# Shaping a minibinder for a Gemella pathogenicity island protein

The target is a pathogenicity island protein from the bacterium Gemella. Its binding site spans exposed strand edges and the helices and loops beside them.

Target sequence: MNIDKIKLDLVKLIKRKKNVTLVDIENYFNEIGFNYNGNYTICGYNENIIIWDNWNETASDIIQELLESELIDMKPTDEILYYKRKKILLLPVYKRYKPYEQWLPVEFN

The 74-residue minibinder meets this site with two short strands, two helices and their connecting loops.

Starting binder: MKINIRPRRYDPEDGGNYAQPVPFTEKEKEAIRAIKSEILGEADRTGATAEEFRKYRRKVYRLVEEVLEEFANQ

Computed backbone of the complex, before any changes:
């Protein structure tokens, strides 16, 4: 397992494709045999903004590091994209502040 | 846009964590979307507290299980 190569290949995937979701990234991980499953949650700027779940720390850190280094960008997107990819979070979609968990569907570019 | 990574929080009253990704068939997607929209939309419209929201979420869990069981038995 070569994390630096995975990071580089992810950047290429994200730059070449349109509307890359976390499900598309999971599909890539499955193709290369990289285990992403685990018990970590990816949150936005506060704990009630849930971006994704059930990843391990290593997979989550890869995305965090690519975002921090500005090699990729992340933006909100329509939840229908995730329905088309056959995976969603069963949480209300974020529209405004709530005192409970909400899902913010994102895509990468 | 920045992310924060944390261990999943355990909630013994949750029965299961609906924050988990769930793969669906096309028929299941349609049913789940309807349940999600109807029940969780009510929480939004009523300005639910965190405690009230958990009650709505538990109802979503129950109905999703019933829908999936119904599809499996057909």
């Amino acid at each position: 397992m070569n994390i630096d190569k995975i990071k580089l290949d992810l950047v290429k995937l994200i730059k070449r494709k349109k509307n890359v979701t976390l499900v598309d990234i999971e599909n890539y991980f499955n193709e290369i045999g990289f285990n992403y499953n685990g018990n970590y949650t990816i949150c936005g700027y506060n704990e009630n903004i849930i971006i994704w779940d059930n990843w391990n720390e290593t997979a989550s850190d890869i995305i965090q590091e690519l975002l921090e280094s500005e090699l990729i960008d992340m933006k909100p997107t329509d939840e229908i994209l995730y329905y088309k990819r056959k995976k969603i979070l069963l949480l209300p979609v974020y529209k405004r502040y709530k005192p409970y968990e909400q899902w913010l569907p994102v895509e990468f570019n | 846009m920045k992310i924060n990574i944390r261990p999943r929080r355990y909630d013994p009253e949750d029965g299961g964590n609906y924050a988990q990704p769930v793969p669906f068939t096309e028929k299941e997607k349609e049913a789940i979307r309807a349940i999600k929209s109807e029940i969780l939309g009510e929480a939004d419209r009523t300005g639910a507290t965190a405690e009230e929201f958990r009650k709505y979420r538990r109802k979503v869990y129950r109905l999703v299980e019933e829908v999936l069981e119904e599809f499996a038995n057909q």

All structures and outcomes here are computed predictions, not assay results. Each design makes swaps in the best binder so far, called the parent sequence.

## The first strand and the second helix

Is p.Ile5Glu/p.Arg9Gly/p.Ala48Lys/p.Arg57Lys predicted to be a weaker or stronger partner? Binder Ile5 rests against target Tyr40, Ser60 and Gln64, the arginines form salt bridges with target Glu47 and Glu101, and binder Ala48 is peripheral. Far weaker, the prediction says, with no reliable bound arrangement. Putting a charge into Ile5's packing site may be costly, but the swaps cannot be separated.

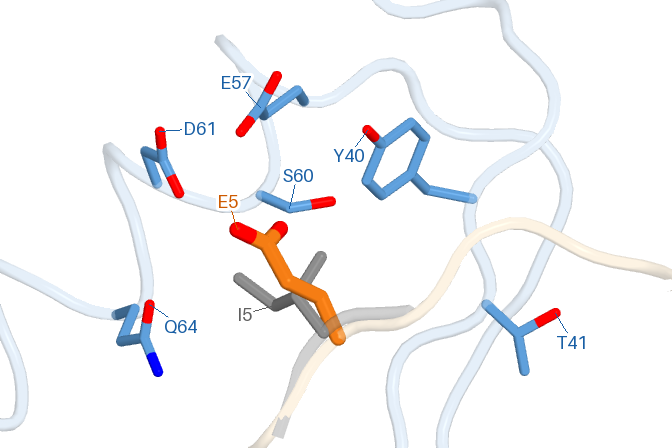
Binder swap p.Ile5Glu, old side chain gray and new orange, with target residues including Tyr40, Ser60 and Gln64 in blue. Here and below, any dashes link polar atoms that lie close in one sampled model; some don't hold up in repeat predictions, and the text doesn't count them.

Is p.Ala50Leu predicted to bind better or worse than the parent sequence? This second-helix alanine only grazes target Pro99 and Tyr100. Worse; modelled binding drops. The binder's placement becomes uncertain, so contacts cannot explain why.

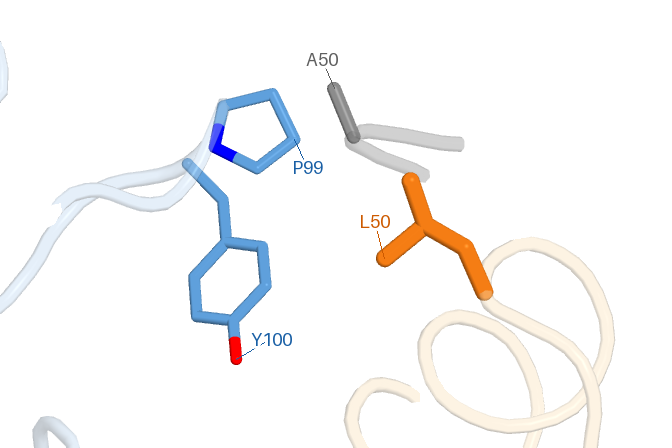
The p.Ala50Leu variant laid onto the parent's pose, near target Pro99 and Tyr100.

What does p.Thr49Met mean for binding? This loop threonine brushes the same target pair. Predicted binding is reduced, again without a dependable pose. Perhaps the approach to the second helix accommodates larger side chains poorly.

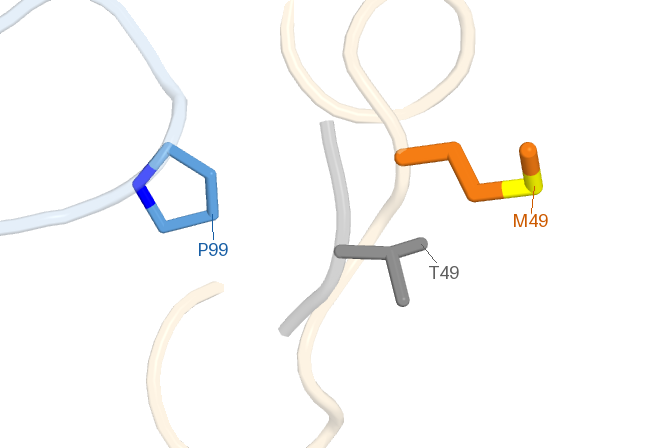
The p.Thr49Met swap beside target Pro99.

Any benefit from p.Val22Phe/p.Ile32Glu/p.Ala48Leu/p.Phe53Val? Binder Phe53 nestles against target Leu91, Pro92 and Tyr100, while the other three make glancing contact. None; it is a predicted liability. No clear pose emerges, and losing the aromatic ring at 53 is one plausible cause.

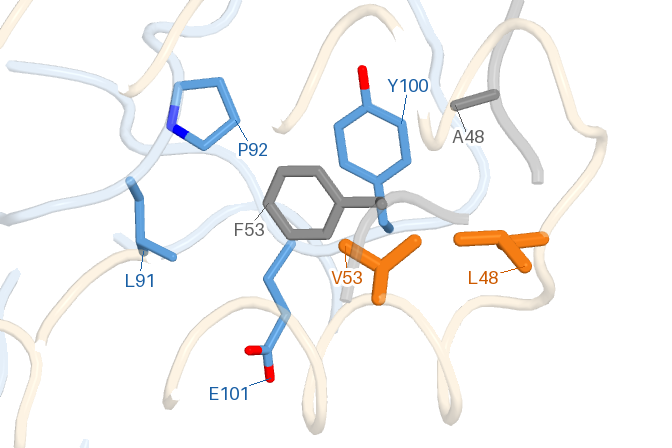
The p.Phe53Val/p.Ala48Leu swaps with target Leu91, Pro92 and Tyr100.

## The second strand, first helix and N-terminus

Does p.Pro21Glu/p.Pro23Glu/p.Arg33Lys/p.Leu40Tyr make a weaker or stronger predicted partner? Binder Pro21 lies against target Trp52, Asn54, Lys87 and Leu89, while binder Pro23 hardly engages. The arginine meets target Tyr83, and the leucine target Leu91 and Pro92. Far stronger, by prediction, and this becomes the parent sequence.

Binder Tyr40 keeps the leucine's contacts, adds target Leu90 and hydrogen-bonds to its backbone. Binder Glu23 forms a salt bridge with target Lys86, while binder Glu21 and Lys33 retain target Lys87 and Tyr83, respectively. Tyrosine's ring and hydroxyl seem suited to a greasy patch with exposed backbone, though the credit belongs to the set.

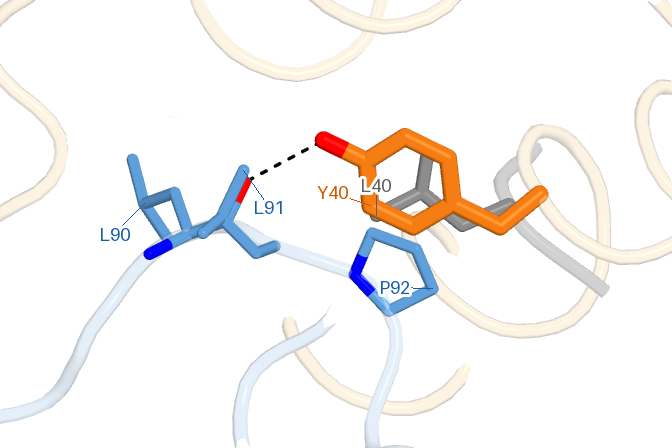
The p.Leu40Tyr swap with target Leu90, Leu91 and Pro92.

Would p.Met1Val be expected to bind better or worse? The methionine touches target Met74 and Pro76. Neither; predicted binding is about the same, and the parent sequence stays. Valine keeps only target Met74, suggesting the proline contact matters little.

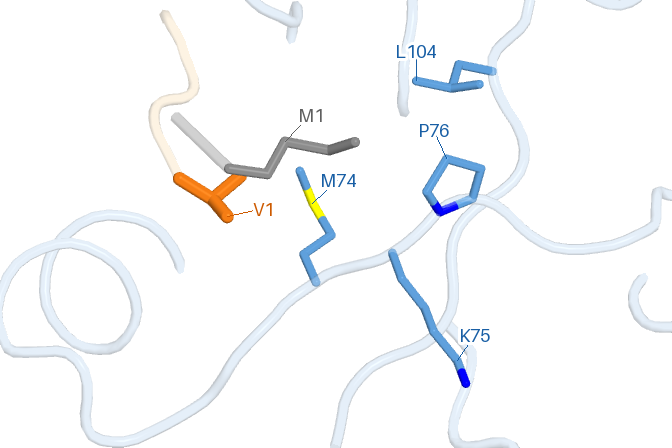
The p.Met1Val swap near target Met74, Pro76 and Leu104.

What is the consequence of p.Asp44Glu? This first-helix aspartate forms salt bridges with target Arg96 and Lys98. Predicted binding is enhanced, and the swap is kept. Glutamate preserves both bridges and also leans on target Lys98, so its extra methylene probably gives a more comfortable reach. Contacts around binder residues 17 to 19 shift too.

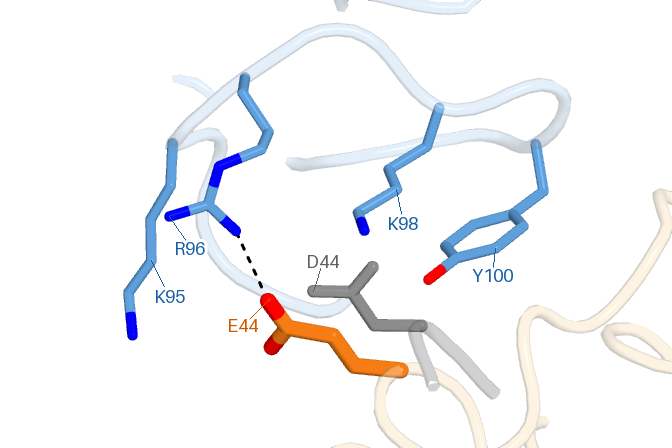
The p.Asp44Glu swap with target Arg96 and Lys98.

## The strands and their flanking loops

Any gain from p.Lys2Thr/p.Ile3Thr/p.Ile5Asn/p.Phe24Trp? Binder Lys2 is marginal, but Ile3 sits among target Ile42, Ile63, Gln64, Leu67 and Met74. Binder Ile5 covers target Tyr40, Ser60 and Gln64, and binder Phe24 covers target Tyr83 and Lys86 through Ile88. None; modelled binding suffers. The polar replacements at 3 and 5 pack less widely, and tryptophan keeps only target Ile88. Lost nonpolar contact is a likely contributor.

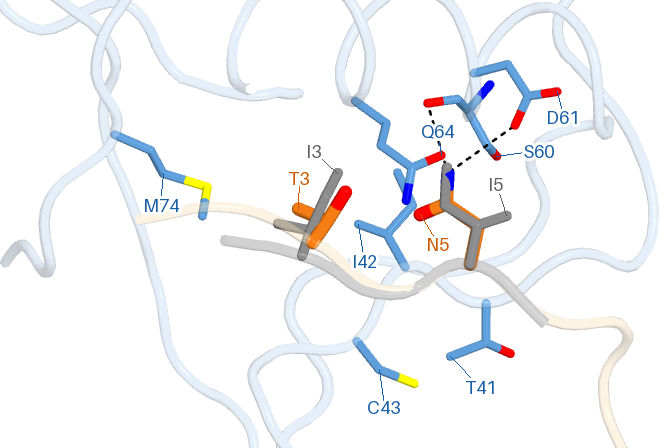
The p.Ile3Thr/p.Ile5Asn swaps with target Ile42, Ser60, Gln64 and Met74.

Is p.Ile3His/p.Val22Phe modelled as weaker or stronger? Binder Ile3 occupies that hydrophobic patch, while binder Val22 touches target Ile88 and Leu90 and pairs with the former's backbone. Weaker, it appears from the prediction. Histidine retains just target Met74, and phenylalanine's backbone pairs with target Lys86 instead. Either thinner packing or altered strand pairing could be responsible.

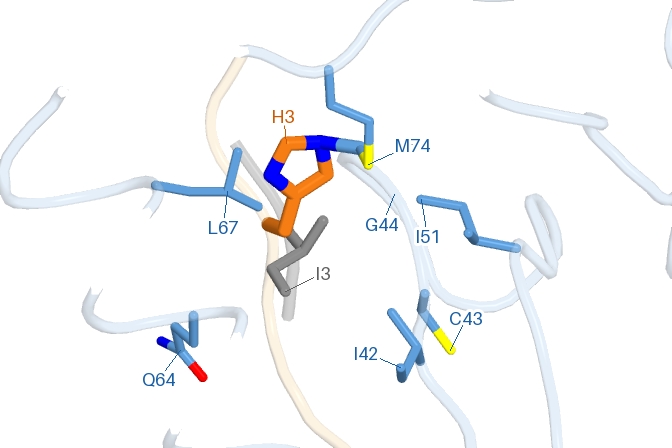
The p.Ile3His swap among target Ile42, Gln64, Leu67 and Met74.

If you ordered p.Ile3Arg/p.Arg9Lys/p.Phe24Ser/p.Lys36Arg, should you expect better or worse binding? Binder Ile3 and Phe24 pack as before, and the arginine pairs with target Glu47. The first-helix lysine touches target Leu90 and hydrogen-bonds to the backbone on either side. Neither; the prediction is about level, and the parent sequence stands.

Binder positions 3, 9 and 24 largely disengage, but Arg36 gains a salt bridge to target Glu79 and a hydrogen bond to target Tyr83. Those gains may offset the losses, or the lost contacts may matter less than they seem to.

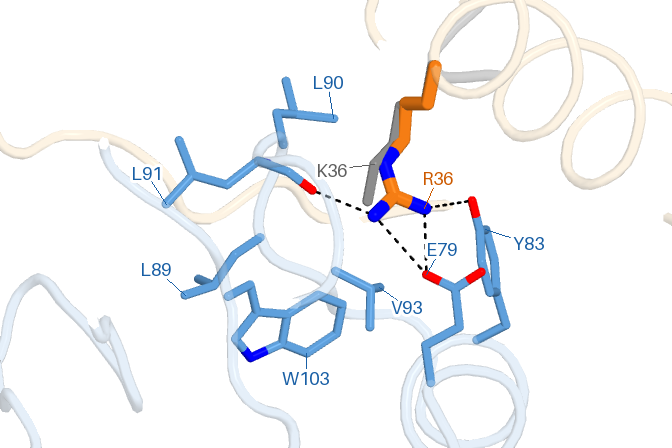
The p.Lys36Arg swap with target Glu79, Tyr83 and Leu91.

How does p.Arg8Ser/p.Lys36Leu affect binding? The loop arginine contacts target Asn39 and Asn54, and the lysine holds the target backbone around Leu90. Computed binding is enhanced, and both swaps carry forward.

Binder Ser8 hydrogen-bonds to target Thr41 and Asp53 and the backbone of target Asn39 and Tyr40. Leucine gives up the lysine's hydrogen bonds but stays against target Leu90. A small hydroxyl plausibly fits the polar niche, while leucine suits its nonpolar neighbor.

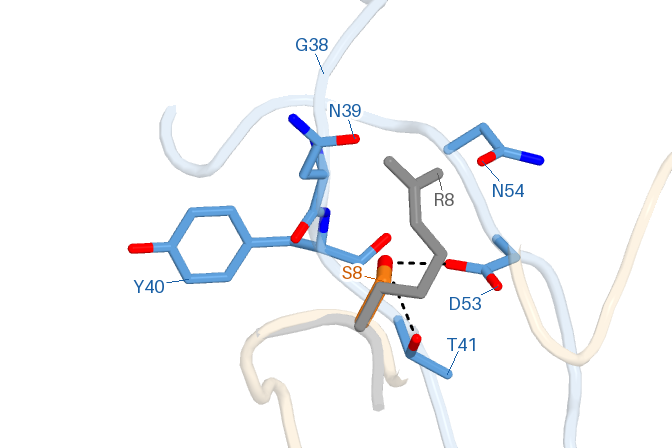
The p.Arg8Ser swap with target Asn39, Tyr40, Thr41 and Asp53.

Any benefit from p.Ile5His/p.Ala50Leu? The isoleucine now contacts target Tyr40, Ile42, Ser60 and Gln64, and the alanine skims target Pro99 and Tyr100. None; it is a large predicted liability. Histidine hydrogen-bonds to target Asp61 and Gln64 but leaves target Tyr40 and Ile42, possibly a poor trade. Leucine reaches target Tyr100, yet it was unfavorable alone and may share the blame.

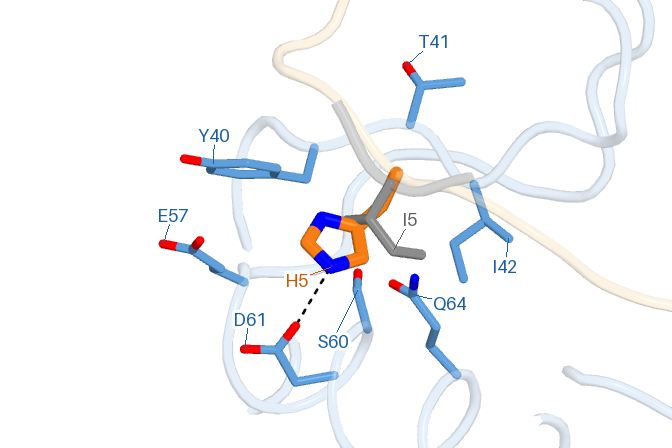
The p.Ile5His swap with target Tyr40, Ile42, Asp61 and Gln64.

## The faces of the helices

Is p.Phe53Asn expected to be a weaker or stronger partner? This second-helix ring lies against target Leu91, Pro92 and Tyr100. Far weaker, by prediction, with no trustworthy pose. A small polar amide presumably cannot replace a broad hydrophobic face.

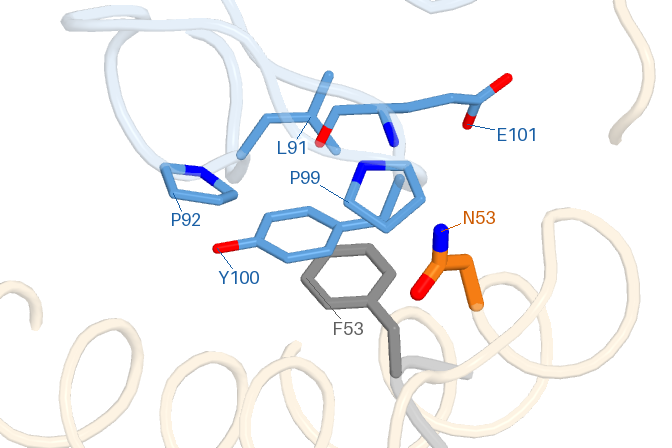
The p.Phe53Asn swap with target Leu91, Pro92 and Tyr100.

Is p.Phe24Gln/p.Lys33Met predicted to bind better or worse? Both old residues touch target Tyr83, and the phenylalanine also spans target Lys86 through Ile88. Much worse; computed binding drops sharply. Methionine adds target Trp103, but glutamine finds no lasting contact, and binder Ser8 loses hydrogen bonds to the target backbone. Ring loss alone is an incomplete explanation, since the design with serine at 24 held level.

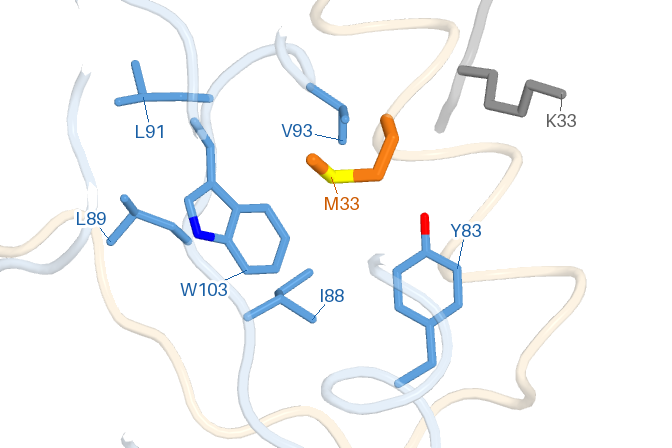
The p.Lys33Met swap near target Tyr83 and Trp103, with the old binder laid onto the new pose.

What does p.Phe53Trp do to binding? The phenylalanine's partners are again target Leu91, Pro92 and Tyr100. Modelled binding is greatly reduced. Tryptophan keeps the latter two but loses the leucine, suggesting that ring size and shape matter as well as aromatic character.

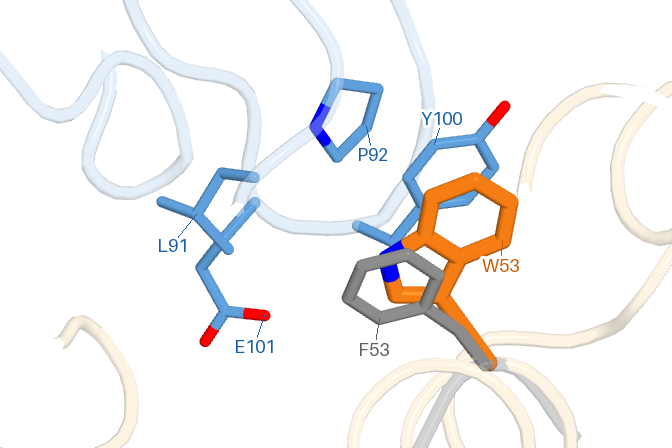
The p.Phe53Trp swap with target Leu91, Pro92 and Tyr100.

## Along the strand edges

Any advantage in p.Arg9Tyr/p.Glu21Ser/p.Glu23Pro/p.Ile32Arg? The arginine pairs with target Glu47, both glutamates touch target Lys87, and binder Glu21 also hydrogen-bonds to target Asn54. The isoleucine scarcely reaches target Ile88 and Leu90. None; the predicted penalty is large. With no settled pose, the cause is unclear, although removing acids beside the target's lysines could contribute.

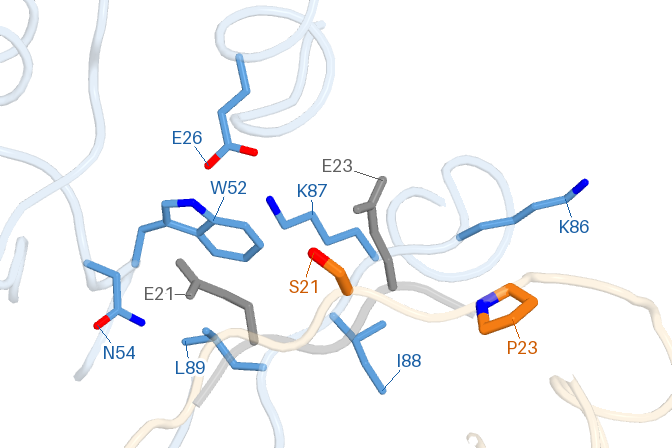
The p.Glu21Ser/p.Glu23Pro swaps laid onto the parent's pose, near target Asn54, Lys86 and Lys87.

Is p.Asn4Thr/p.Arg6Lys/p.Lys27Glu/p.Lys29Ala computed to be weaker or stronger? Binder Asn4 and Arg6 pair backbone to backbone with target Cys43 and Thr41. Binder Lys27 has no regular partner, and Lys29 leans on target Tyr83. Stronger, the prediction indicates, and this becomes the parent sequence.

Both backbone pairings survive, while binder Glu27 and Ala29 make no lasting contact. Binder Lys6 forms a salt bridge with target Glu47 as binder Arg9 loses its own, and binder Met1 packs more widely. These trades do not single out a cause.

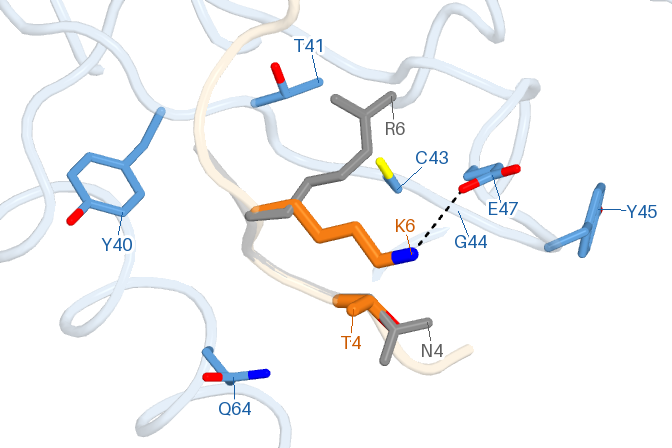
The p.Arg6Lys/p.Asn4Thr swaps with target Thr41, Cys43 and Glu47.

Would p.Thr4Asn/p.Asn17Pro/p.Glu21Asp/p.Leu36Lys be predicted to bind better or worse? The threonine pairs with target Cys43, and the leucine touches target Leu90. Binder Asn17 hydrogen-bonds to target Asn39 and Asn54, and binder Glu21 to target Trp52, Asp53 and Asn54. Worse; expected binding drops.

The reversions at 4 and 36 regain hydrogen bonds to the target backbone, but proline and the shorter aspartate lose their predecessors' bonds. That loss may outweigh aspartate's new salt bridge with target Lys87.

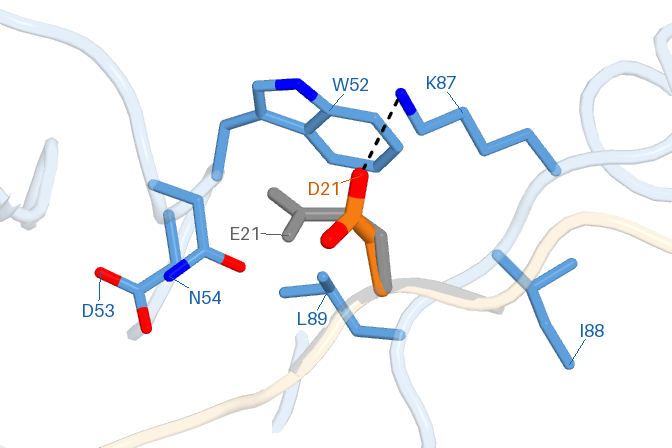
The p.Glu21Asp swap with target Trp52, Asn54 and Lys87.

What follows from p.Lys2Asp/p.Asn17His/p.Val22Trp/p.Tyr61Leu? The lysine is peripheral, the asparagine bonds to target Asn39 and Asn54, and the valine pairs with target Ile88. Both valine and the second-helix tyrosine touch target Leu90. Predicted binding is reduced. Aspartate stays peripheral, and histidine and leucine preserve the old contacts. Tryptophan, however, leaves target Leu90 and pairs with target Lys86, as phenylalanine did, so bulk here may displace the strand.

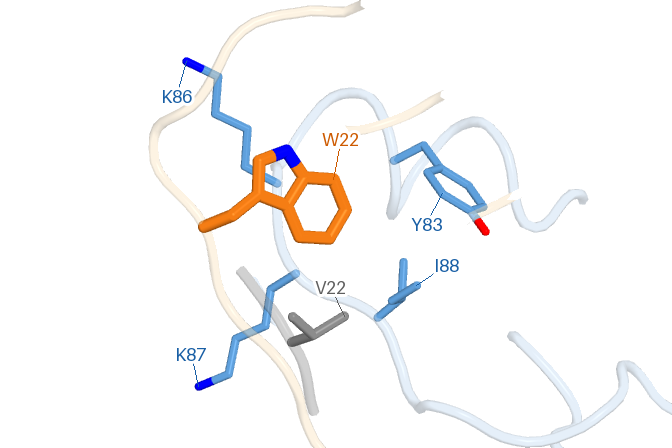
The p.Val22Trp swap near target Tyr83, Lys86 and Ile88, with the old binder laid onto the new pose.

## The whole interface

The best design is the parent sequence left by p.Asn4Thr/p.Arg6Lys/p.Lys27Glu/p.Lys29Ala. It has a confidently modelled interface and is predicted to bind far better than the starting binder.

Final binder: MKITIKPSRYDPEDGGNYAQEVEFTEEEAEAIKAILSEIYGEAERTGATAEEFRKYRRKVYRLVEEVLEEFANQ

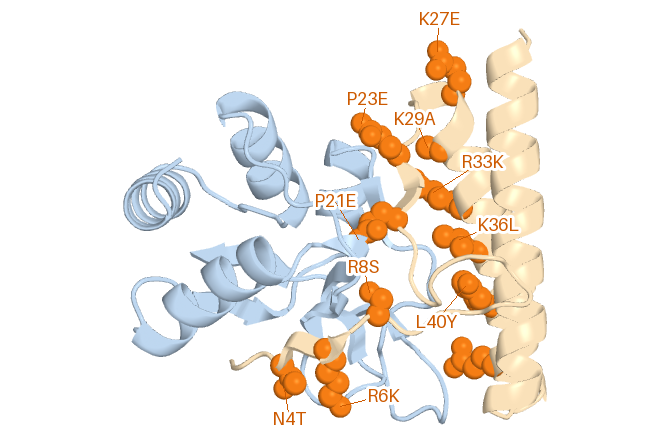
The final complex, target pale blue and binder pale orange, with side chains that differ from the start as orange spheres.

The predictions favor a binder that pairs with the target's strand edges and covers the hydrophobic stretch around target Leu90 to Pro92. Single swaps give the clearest guidance: phenylalanine at binder position 53 over asparagine or tryptophan, and glutamate over aspartate at 44, facing target Arg96 and Lys98.

Grouped swaps more tentatively favor binder Tyr40 and Leu36 against target Leu90, with branched nonpolar Ile5 and Val22 on the binder's strands. They also support a small hydroxyl at binder position 8, hydrogen-bonding side chains at 17 and 21, and glutamate at 23. Binder Ile3 and Phe24 pack extensively, although one combination replaces both without a predicted cost.

The predictions argue against polar residues at binder position 5, large rings at 22, methionine at 49 and leucine at 50. They also caution against giving up snug nonpolar packing merely to add a hydrogen bond.